Designing a helical minibinder against a HECT domain

How does a small protein grip a surface that is both oily and charged? The site here, on a HECT domain-containing protein from Clupeocephala, is a largely helical patch where aromatic rings and a methionine lie among many acidic side chains. A binder has to cover the nonpolar parts without stranding those charges away from water.

The target sequence is: MLVASRNDIRGLFDVKWSPQGSNKREQEEDTIFLWEWWLMSIENNELDVTFEELLVFVAGADSVPPLGFSHNCEIQFYDQDPGSNRIPYSSTCALILYLPRSITEEAMFKDLMQMAIKGSVGFGKV

Our starting minibinder, 68 residues long, is: MSKKDDDDDDELDDEDIQRRIRRFAKLFKRILDVTSDDSIIRRGAKMLGLDPKEFLELIKAKIEEMEQ

Backbone model:
Amino acid sequence: MLVASRNDIRGLFDVKWSPQGSNKREQEEDTIFLWEWWLMSIENNELDVTFEELLVFVAGADSVPPLGFSHNCEIQFYDQDPGSNRIPYSSTCALILYLPRSITEEAMFKDLMQMAIKGSVGFGKV
Amino acid sequence: MSKKDDDDDDELDDEDIQRRIRRFAKLFKRILDVTSDDSIIRRGAKMLGLDPKEFLELIKAKIEEMEQ
Repeated sequence: MLVASRNDIRGLFDVKWSPQGSNKREQEEDTIFLWEWWLMSIENNELDVTFEELLVFVAGADSVPPLGFSHNCEIQFYDQDPGSNRIPYSSTCALILYLPRSITEEAMFKDLMQMAIKGSVGFGKV
Repeated sequence: MSKKDDDDDDELDDEDIQRRIRRFAKLFKRILDVTSDDSIIRRGAKMLGLDPKEFLELIKAKIEEMEQ
């Protein structure tokens, strides 16, 4: 399936999990569930954000190279401090996407990702 | 007072729930590599505001429908 092979976006990311049974692991599974749901929304063209924009945000490239990246992108997690609204961020040199543990709502996850991705694109032009 | 809903009942529309169940059924097999089927069912049911047993029955029916 040609679309399915192009949509193997999930295969580009490895998750760095906290130990099973920990509270952090439970919070990470909440976030990854929303992440997977969000990726399907990109595939279905239901968002203003595209797959290419996600790749630029995480990897600095608008497509997967013919030989692939040097390693899979990694998802790591951060804790939000009370009173902080830190949005997702990335290290394009390390191919790491940092997602928050404190998110359980689909709409909030969508808004945070849109702010992170769209904010990074406009940053260098102005 | 047109449908009398100050509390976001629009998010529980049957068509929207069926669309989300179909999407979850597609995702179900792929996410089993990272967590258990019980955990997936619990999270999906919570996301949709459904009882886990009812959600599981809906998912089973949707998977059978998609495989025809």

All the structures and effects that follow are predictions from a model, and none has been checked by experiment. Each step mutates the binder and is compared with the current lead, the best design up to that point.

We begin with Thr35→Leu, in the loop between the binder's second and third helices, and the modelled interface improves greatly. Threonine makes a hydrogen bond to target Glu29, whereas leucine lies against target Trp17, Glu29 and Phe33. Covering those rings apparently outweighs both the lost bond and the contacts that neighbouring binder Val34 gives up. This becomes the current lead.

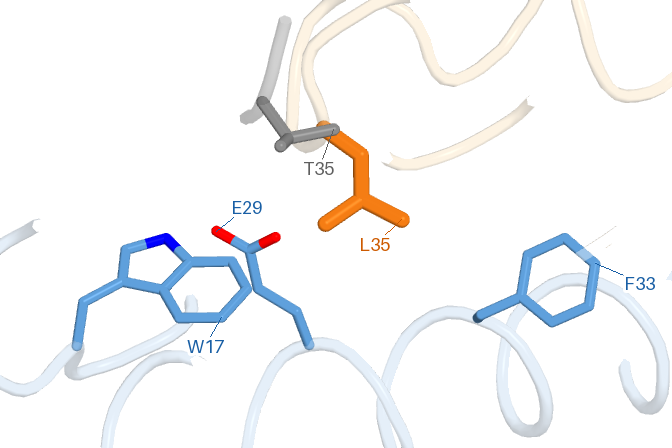
Thr35→Leu beside Trp17, Glu29 and Phe33, with the old side chain in gray, the new one in orange and target residues in blue. In every panel, a dashed line is a polar contact in that particular model; some don't hold up in repeat predictions, and the text doesn't count them.

Arg30→Ile, in the second helix, is predicted to be harmful. The arginine sits near the like charge of target Arg10, but it also pairs with target Glu43 and rests on Met40. Isoleucine keeps the backbone hydrogen bond and packing with Arg10 and loses the other two partners, probably for lack of reach and charge. Arginine stays.

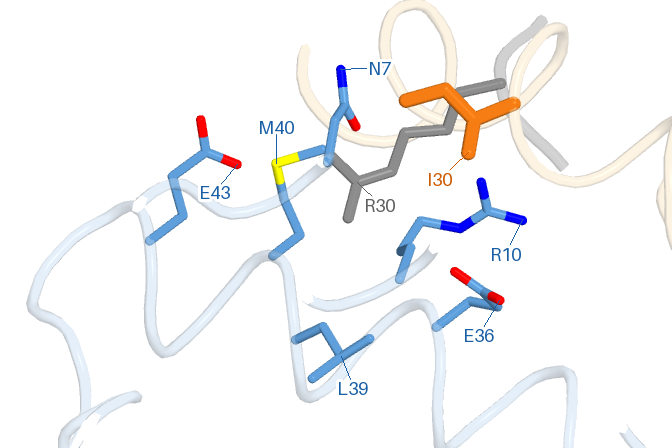
Arg30→Ile, with target Arg10, Met40 and Glu43.

With Leu27→Gly and Arg43→Thr together, the modelled interface deteriorates severely, and the binder has no reliable placement. In the lead, Leu27 of the second helix touches target Phe33, Glu36, Trp37 and Met40, while Arg43 of the third forms salt bridges with target Glu26, Glu29 and Asp30. Either loss could be responsible, and we keep neither mutation.

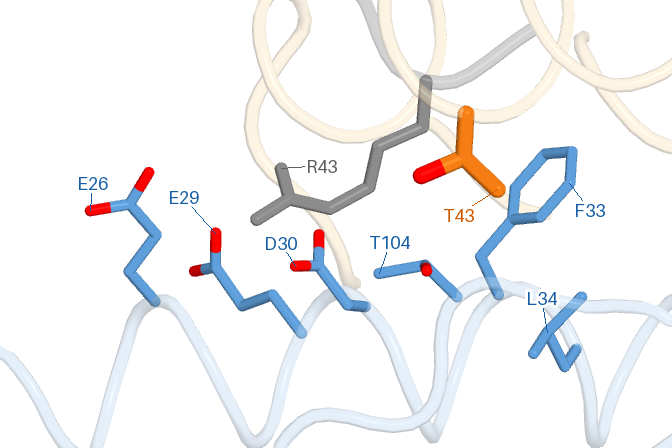
Arg43→Thr, with target Glu26, Glu29, Asp30 and Phe33.

Arg43→Leu alone is predicted to be very harmful. Leucine still lies on target Asp30 and Phe33 and adds Thr104, but all three salt bridges vanish, along with a hydrogen bond to the Glu26 backbone. Binder Arg42 picks up Asp30, yet that does not compensate. This acidic cluster seems to need a positive charge at position 43, and the lead stands.

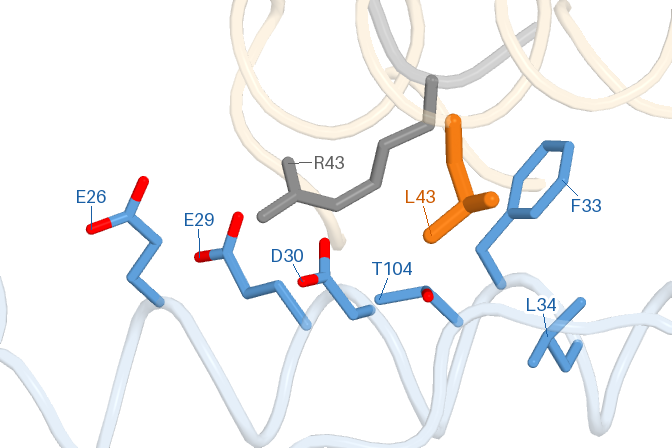
Arg43→Leu among target Glu26, Glu29, Asp30, Phe33 and Thr104.

Next comes Leu35→Ala, and the modelled interface deteriorates sharply. No dependable pose emerges. A methyl group presumably cannot span target Trp17, Glu29 and Phe33, which suggests that leucine contributes size as well as nonpolar character. We retain it.

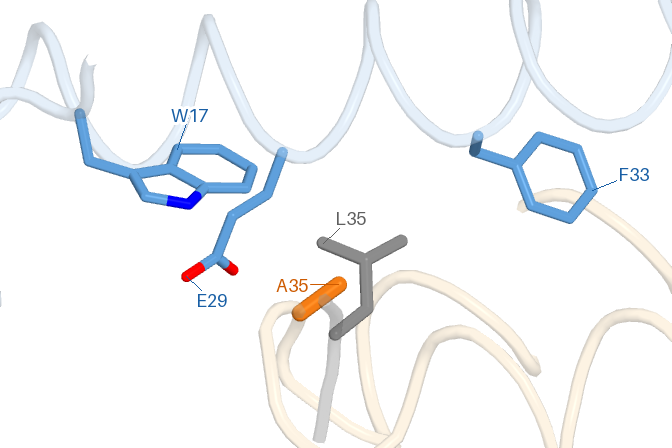
Leu35→Ala, with target Trp17, Glu29 and Phe33.

Arg30→Lys is predicted to be harmful. Lysine preserves the salt bridge to target Glu43 and the hydrogen bond and packing with Arg10, but like isoleucine it leaves Met40. Charge alone is evidently insufficient, and arginine's longer, flat-ended side chain may be what serves both partners. The lead is unchanged.

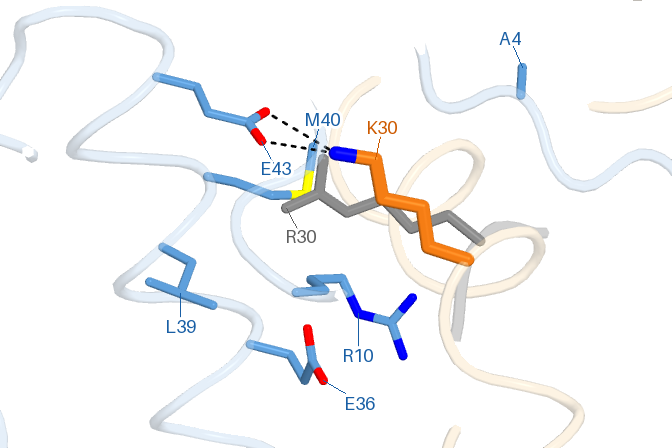
Arg30→Lys, with target Arg10, Met40 and Glu43.

Lys46→Arg, in the third helix, is predicted to be helpful. The lysine has no lasting partner, while arginine forms a salt bridge with target Asp30 and leans on Thr104. The charge is the same, so the gain probably comes from the reach and hydrogen-bonding geometry of the guanidinium group. Arg46 joins the current lead.

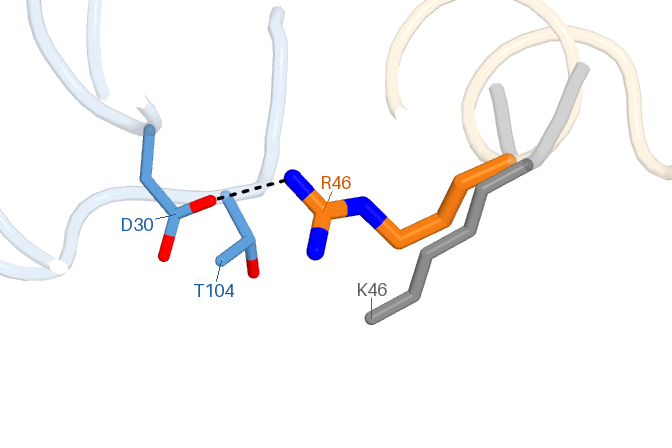
Lys46→Arg beside target Asp30 and Thr104.

When we combine Ile40→Leu and Arg43→Gln in that helix, the modelled interface deteriorates badly. Leu40 settles on target Phe33, which isoleucine only grazed. Gln43 hydrogen-bonds to target Asp30 but cannot make salt bridges, and binder Arg30 and Asp33 lose their bonds to target Arg10. The missing charge is the likelier culprit, given Arg43→Leu, although this step cannot separate the mutations. Both are dropped.

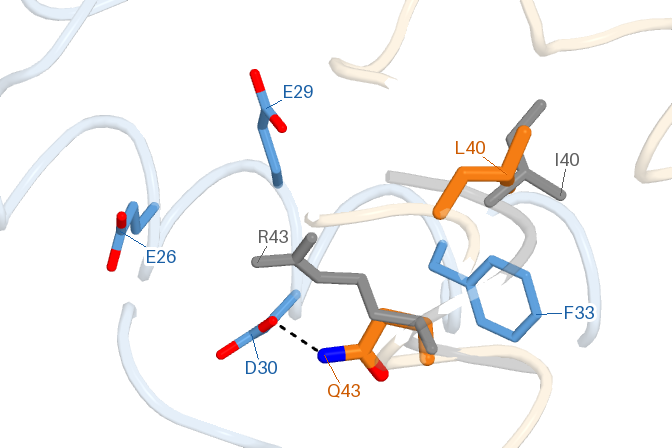
Arg43→Gln and Ile40→Leu, with target Glu26, Glu29, Asp30 and Phe33.

Lys26→Phe with Arg46→Gln is predicted to be very harmful. In the second helix, phenylalanine fails to keep the lysine's contact with target Met40, and the glutamine holds neither target Asp30 nor Thr104. The binder shifts, and its Arg20 loses target Trp37 and Glu106. With so much changing, we cannot apportion the damage, and we discard the pair.

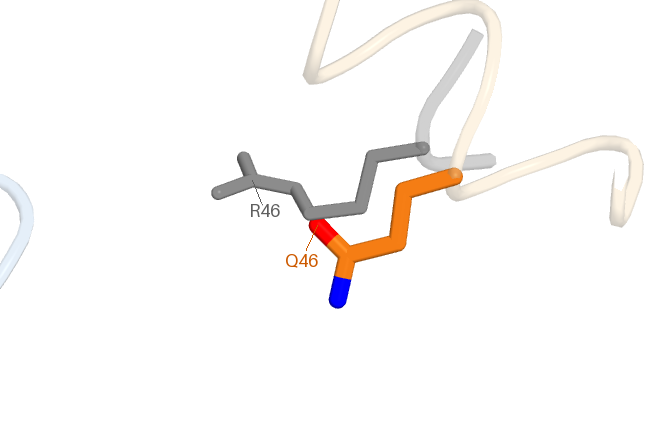
Arg46→Gln, with the old binder laid onto the new pose and no target residue close enough to draw.

For Ile17→Leu and Phe24→Leu, both in the second helix, the modelled interface improves. Position 17 makes no regular contact before or after, and Leu24 meets target Phe33 and Trp37 just as phenylalanine did. The contacts therefore do not explain the gain. Leucine's liking for helices might contribute at either position, and both mutations enter the current lead.

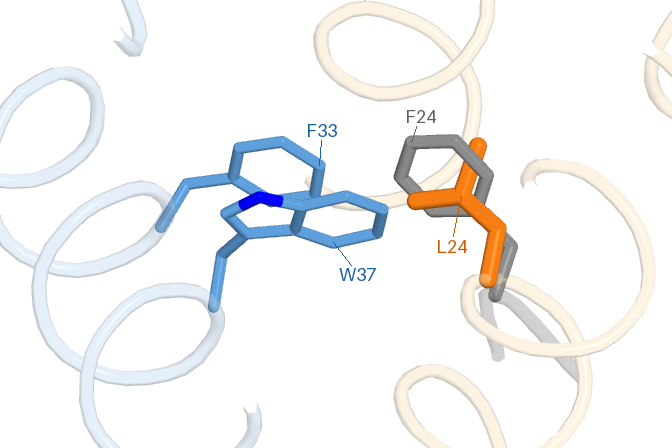
Phe24→Leu against target Phe33 and Trp37.

Gly44→Phe, in the third helix, is predicted to be severely harmful. Glycine just brushes target Phe33, and with a ring in its place the model finds no convincing complex. There is probably too little room for so large a side chain, so glycine remains.

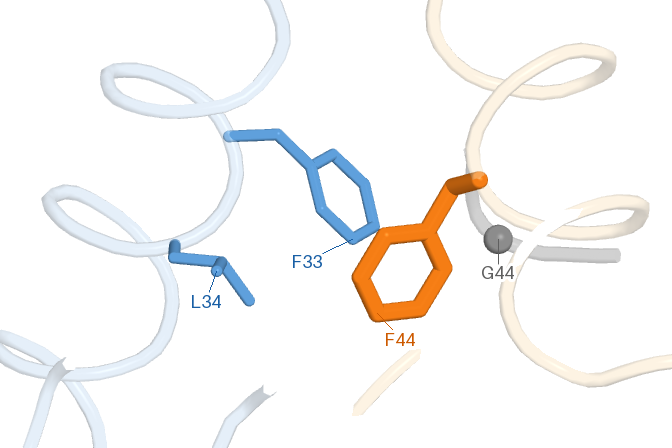
Gly44→Phe laid onto the earlier design's pose, with target Phe33 and Leu34.

Asp8→Ser, in the first helix, is predicted to be harmless. Neither residue engages the target consistently, which fits the lack of an effect. With nothing gained, we keep the lead.

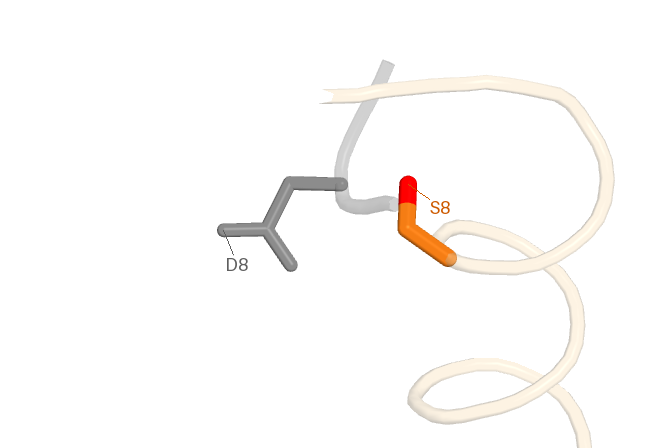
Asp8→Ser, with the old binder laid onto the new pose and no target residue near enough to show.

The modelled interface deteriorates greatly when Leu27→Val is paired with the loop mutation Asp33→Gln. Valine keeps only target Met40 of leucine's four partners, although binder Ile31 now touches target Phe33. Glutamine reduces the salt bridge with target Arg10 to a hydrogen bond. Both the shorter side chain and the lost charge could matter, and neither is carried forward.

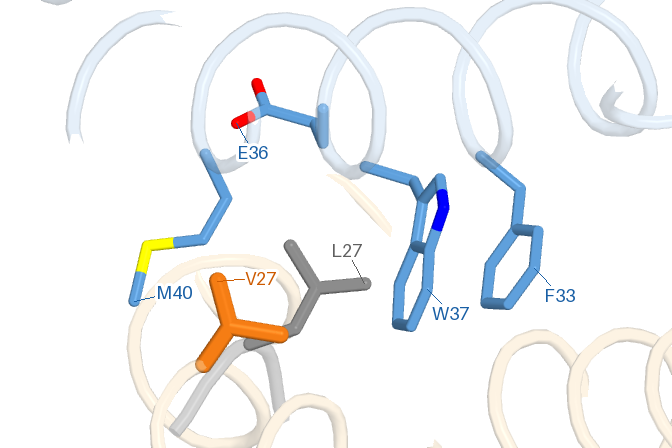
Leu27→Val, with target Phe33, Glu36, Trp37 and Met40.

Leu32→Arg, also in the loop, leaves the modelled interface about as good as before. Neither side chain finds a steady partner, so adding positive charge seems to achieve little without an acid to meet it. Leucine stays.

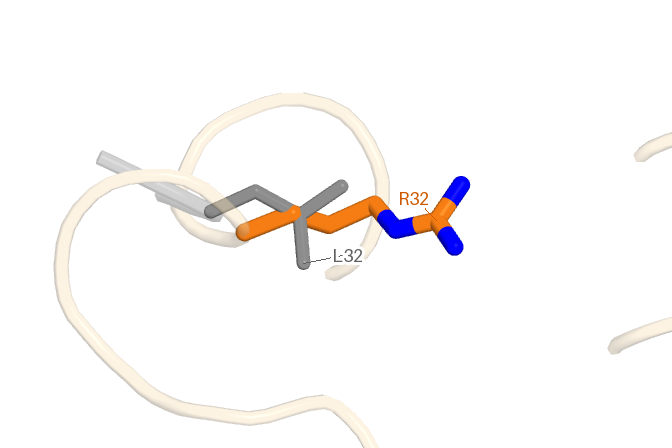
Leu32→Arg, with no target residue close enough to draw.

Asp16→Glu with Val34→Met is predicted to be harmless. Position 16, in the second helix, remains out of steady contact. In the loop, methionine rests on target Trp17, Ile32 and Glu36, which valine only skims, and its backbone hydrogen-bonds to target Arg25. These extra contacts bring the pair no clear advantage, and we adopt neither mutation.

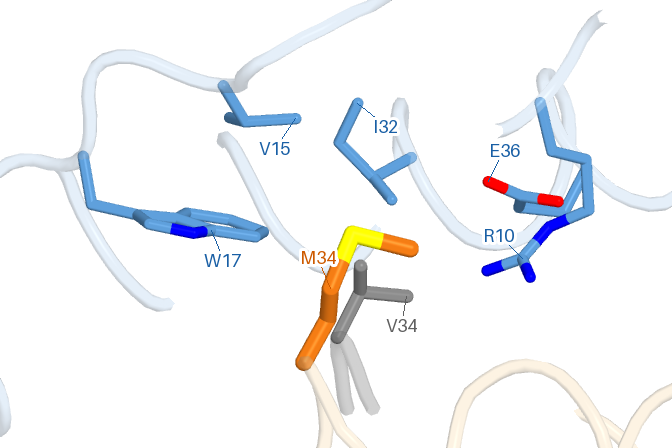
Val34→Met, with target Trp17, Ile32 and Glu36.

Met47→Leu, in the third helix, is likewise predicted to be harmless. Both side chains cover target Phe33 and Trp37, and leucine also touches Glu106. Either medium-sized nonpolar residue appears to suit the spot, and the lead keeps methionine.

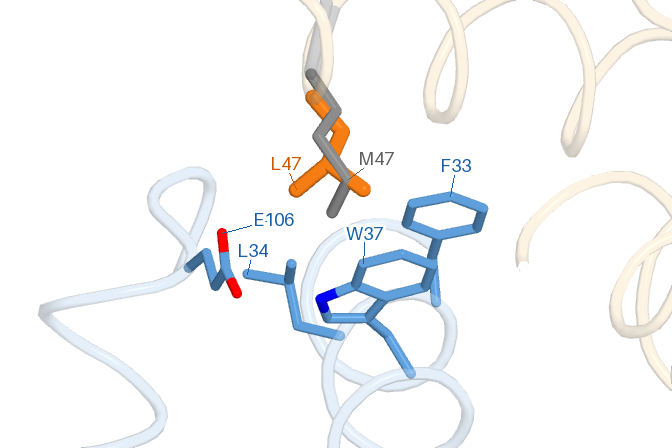
Met47→Leu, with target Phe33, Trp37 and Glu106.

With Arg20→Glu and Arg30→Ala in the second helix, the modelled interface deteriorates. Glu20 gives up the salt bridge to target Glu106 and merely grazes Trp37. Ala30 retains only the backbone bond to target Arg10, and binder Lys26 also loses target Met40. This agrees with the other replacements of Arg30, but leaves the share of Arg20 uncertain. We keep both arginines.

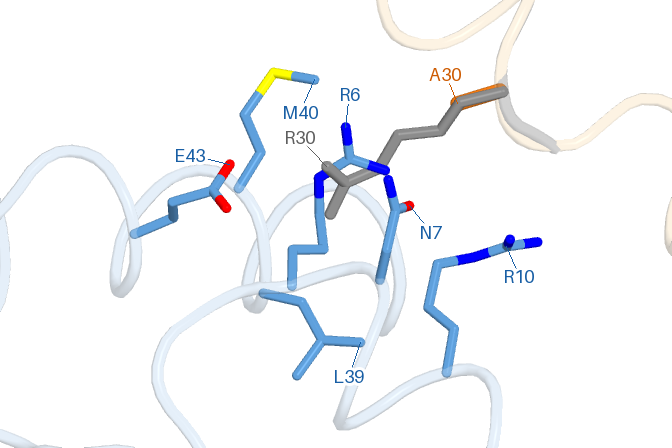
Arg30→Ala, with target Arg10, Met40 and Glu43.

The best design overall thus carries Ile17→Leu, Phe24→Leu, Thr35→Leu and Lys46→Arg. It is predicted to be far better than the start, with a confidently modelled interface.

Its sequence is: MSKKDDDDDDELDDEDLQRRIRRLAKLFKRILDVLSDDSIIRRGARMLGLDPKEFLELIKAKIEEMEQ

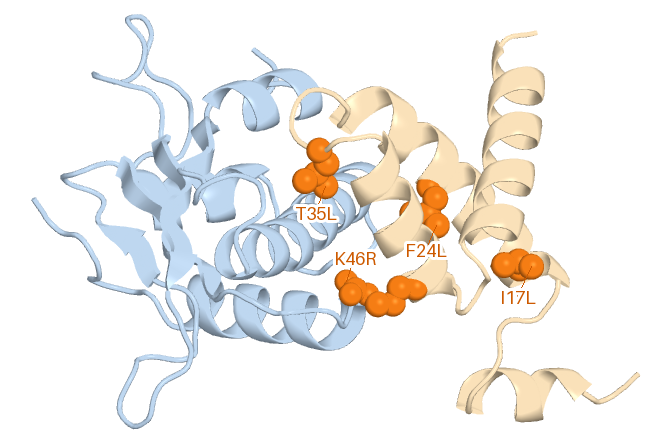
The final complex, with the target in pale blue, the binder in pale orange and side chains that differ from the start as orange spheres.

So what does this target want? The predictions favor a nonpolar centre, with binder Leu24, Leu27 and methionine or leucine at 47 over target Phe33 and Trp37, and Leu35 spanning target Trp17 and Phe33. Around it they favor arginines, at 43 for the target's Glu26, Glu29 and Asp30, at 46 for Asp30, and at 30 for Glu43 and Met40. Lysine does less well at both 30 and 46. Binder Arg20, Arg23, Lys26 and Asp33 add further contacts, though their individual worth is untested.

The predictions argue against removing the charge at 43, shrinking Leu35 or putting a bulky ring at Gly44. They also warn against shortening Leu27, though only in combination with other mutations. The model favors side chains whose length, shape and charge match a particular partner on the target, and extra contacts or charges alone do not guarantee a gain.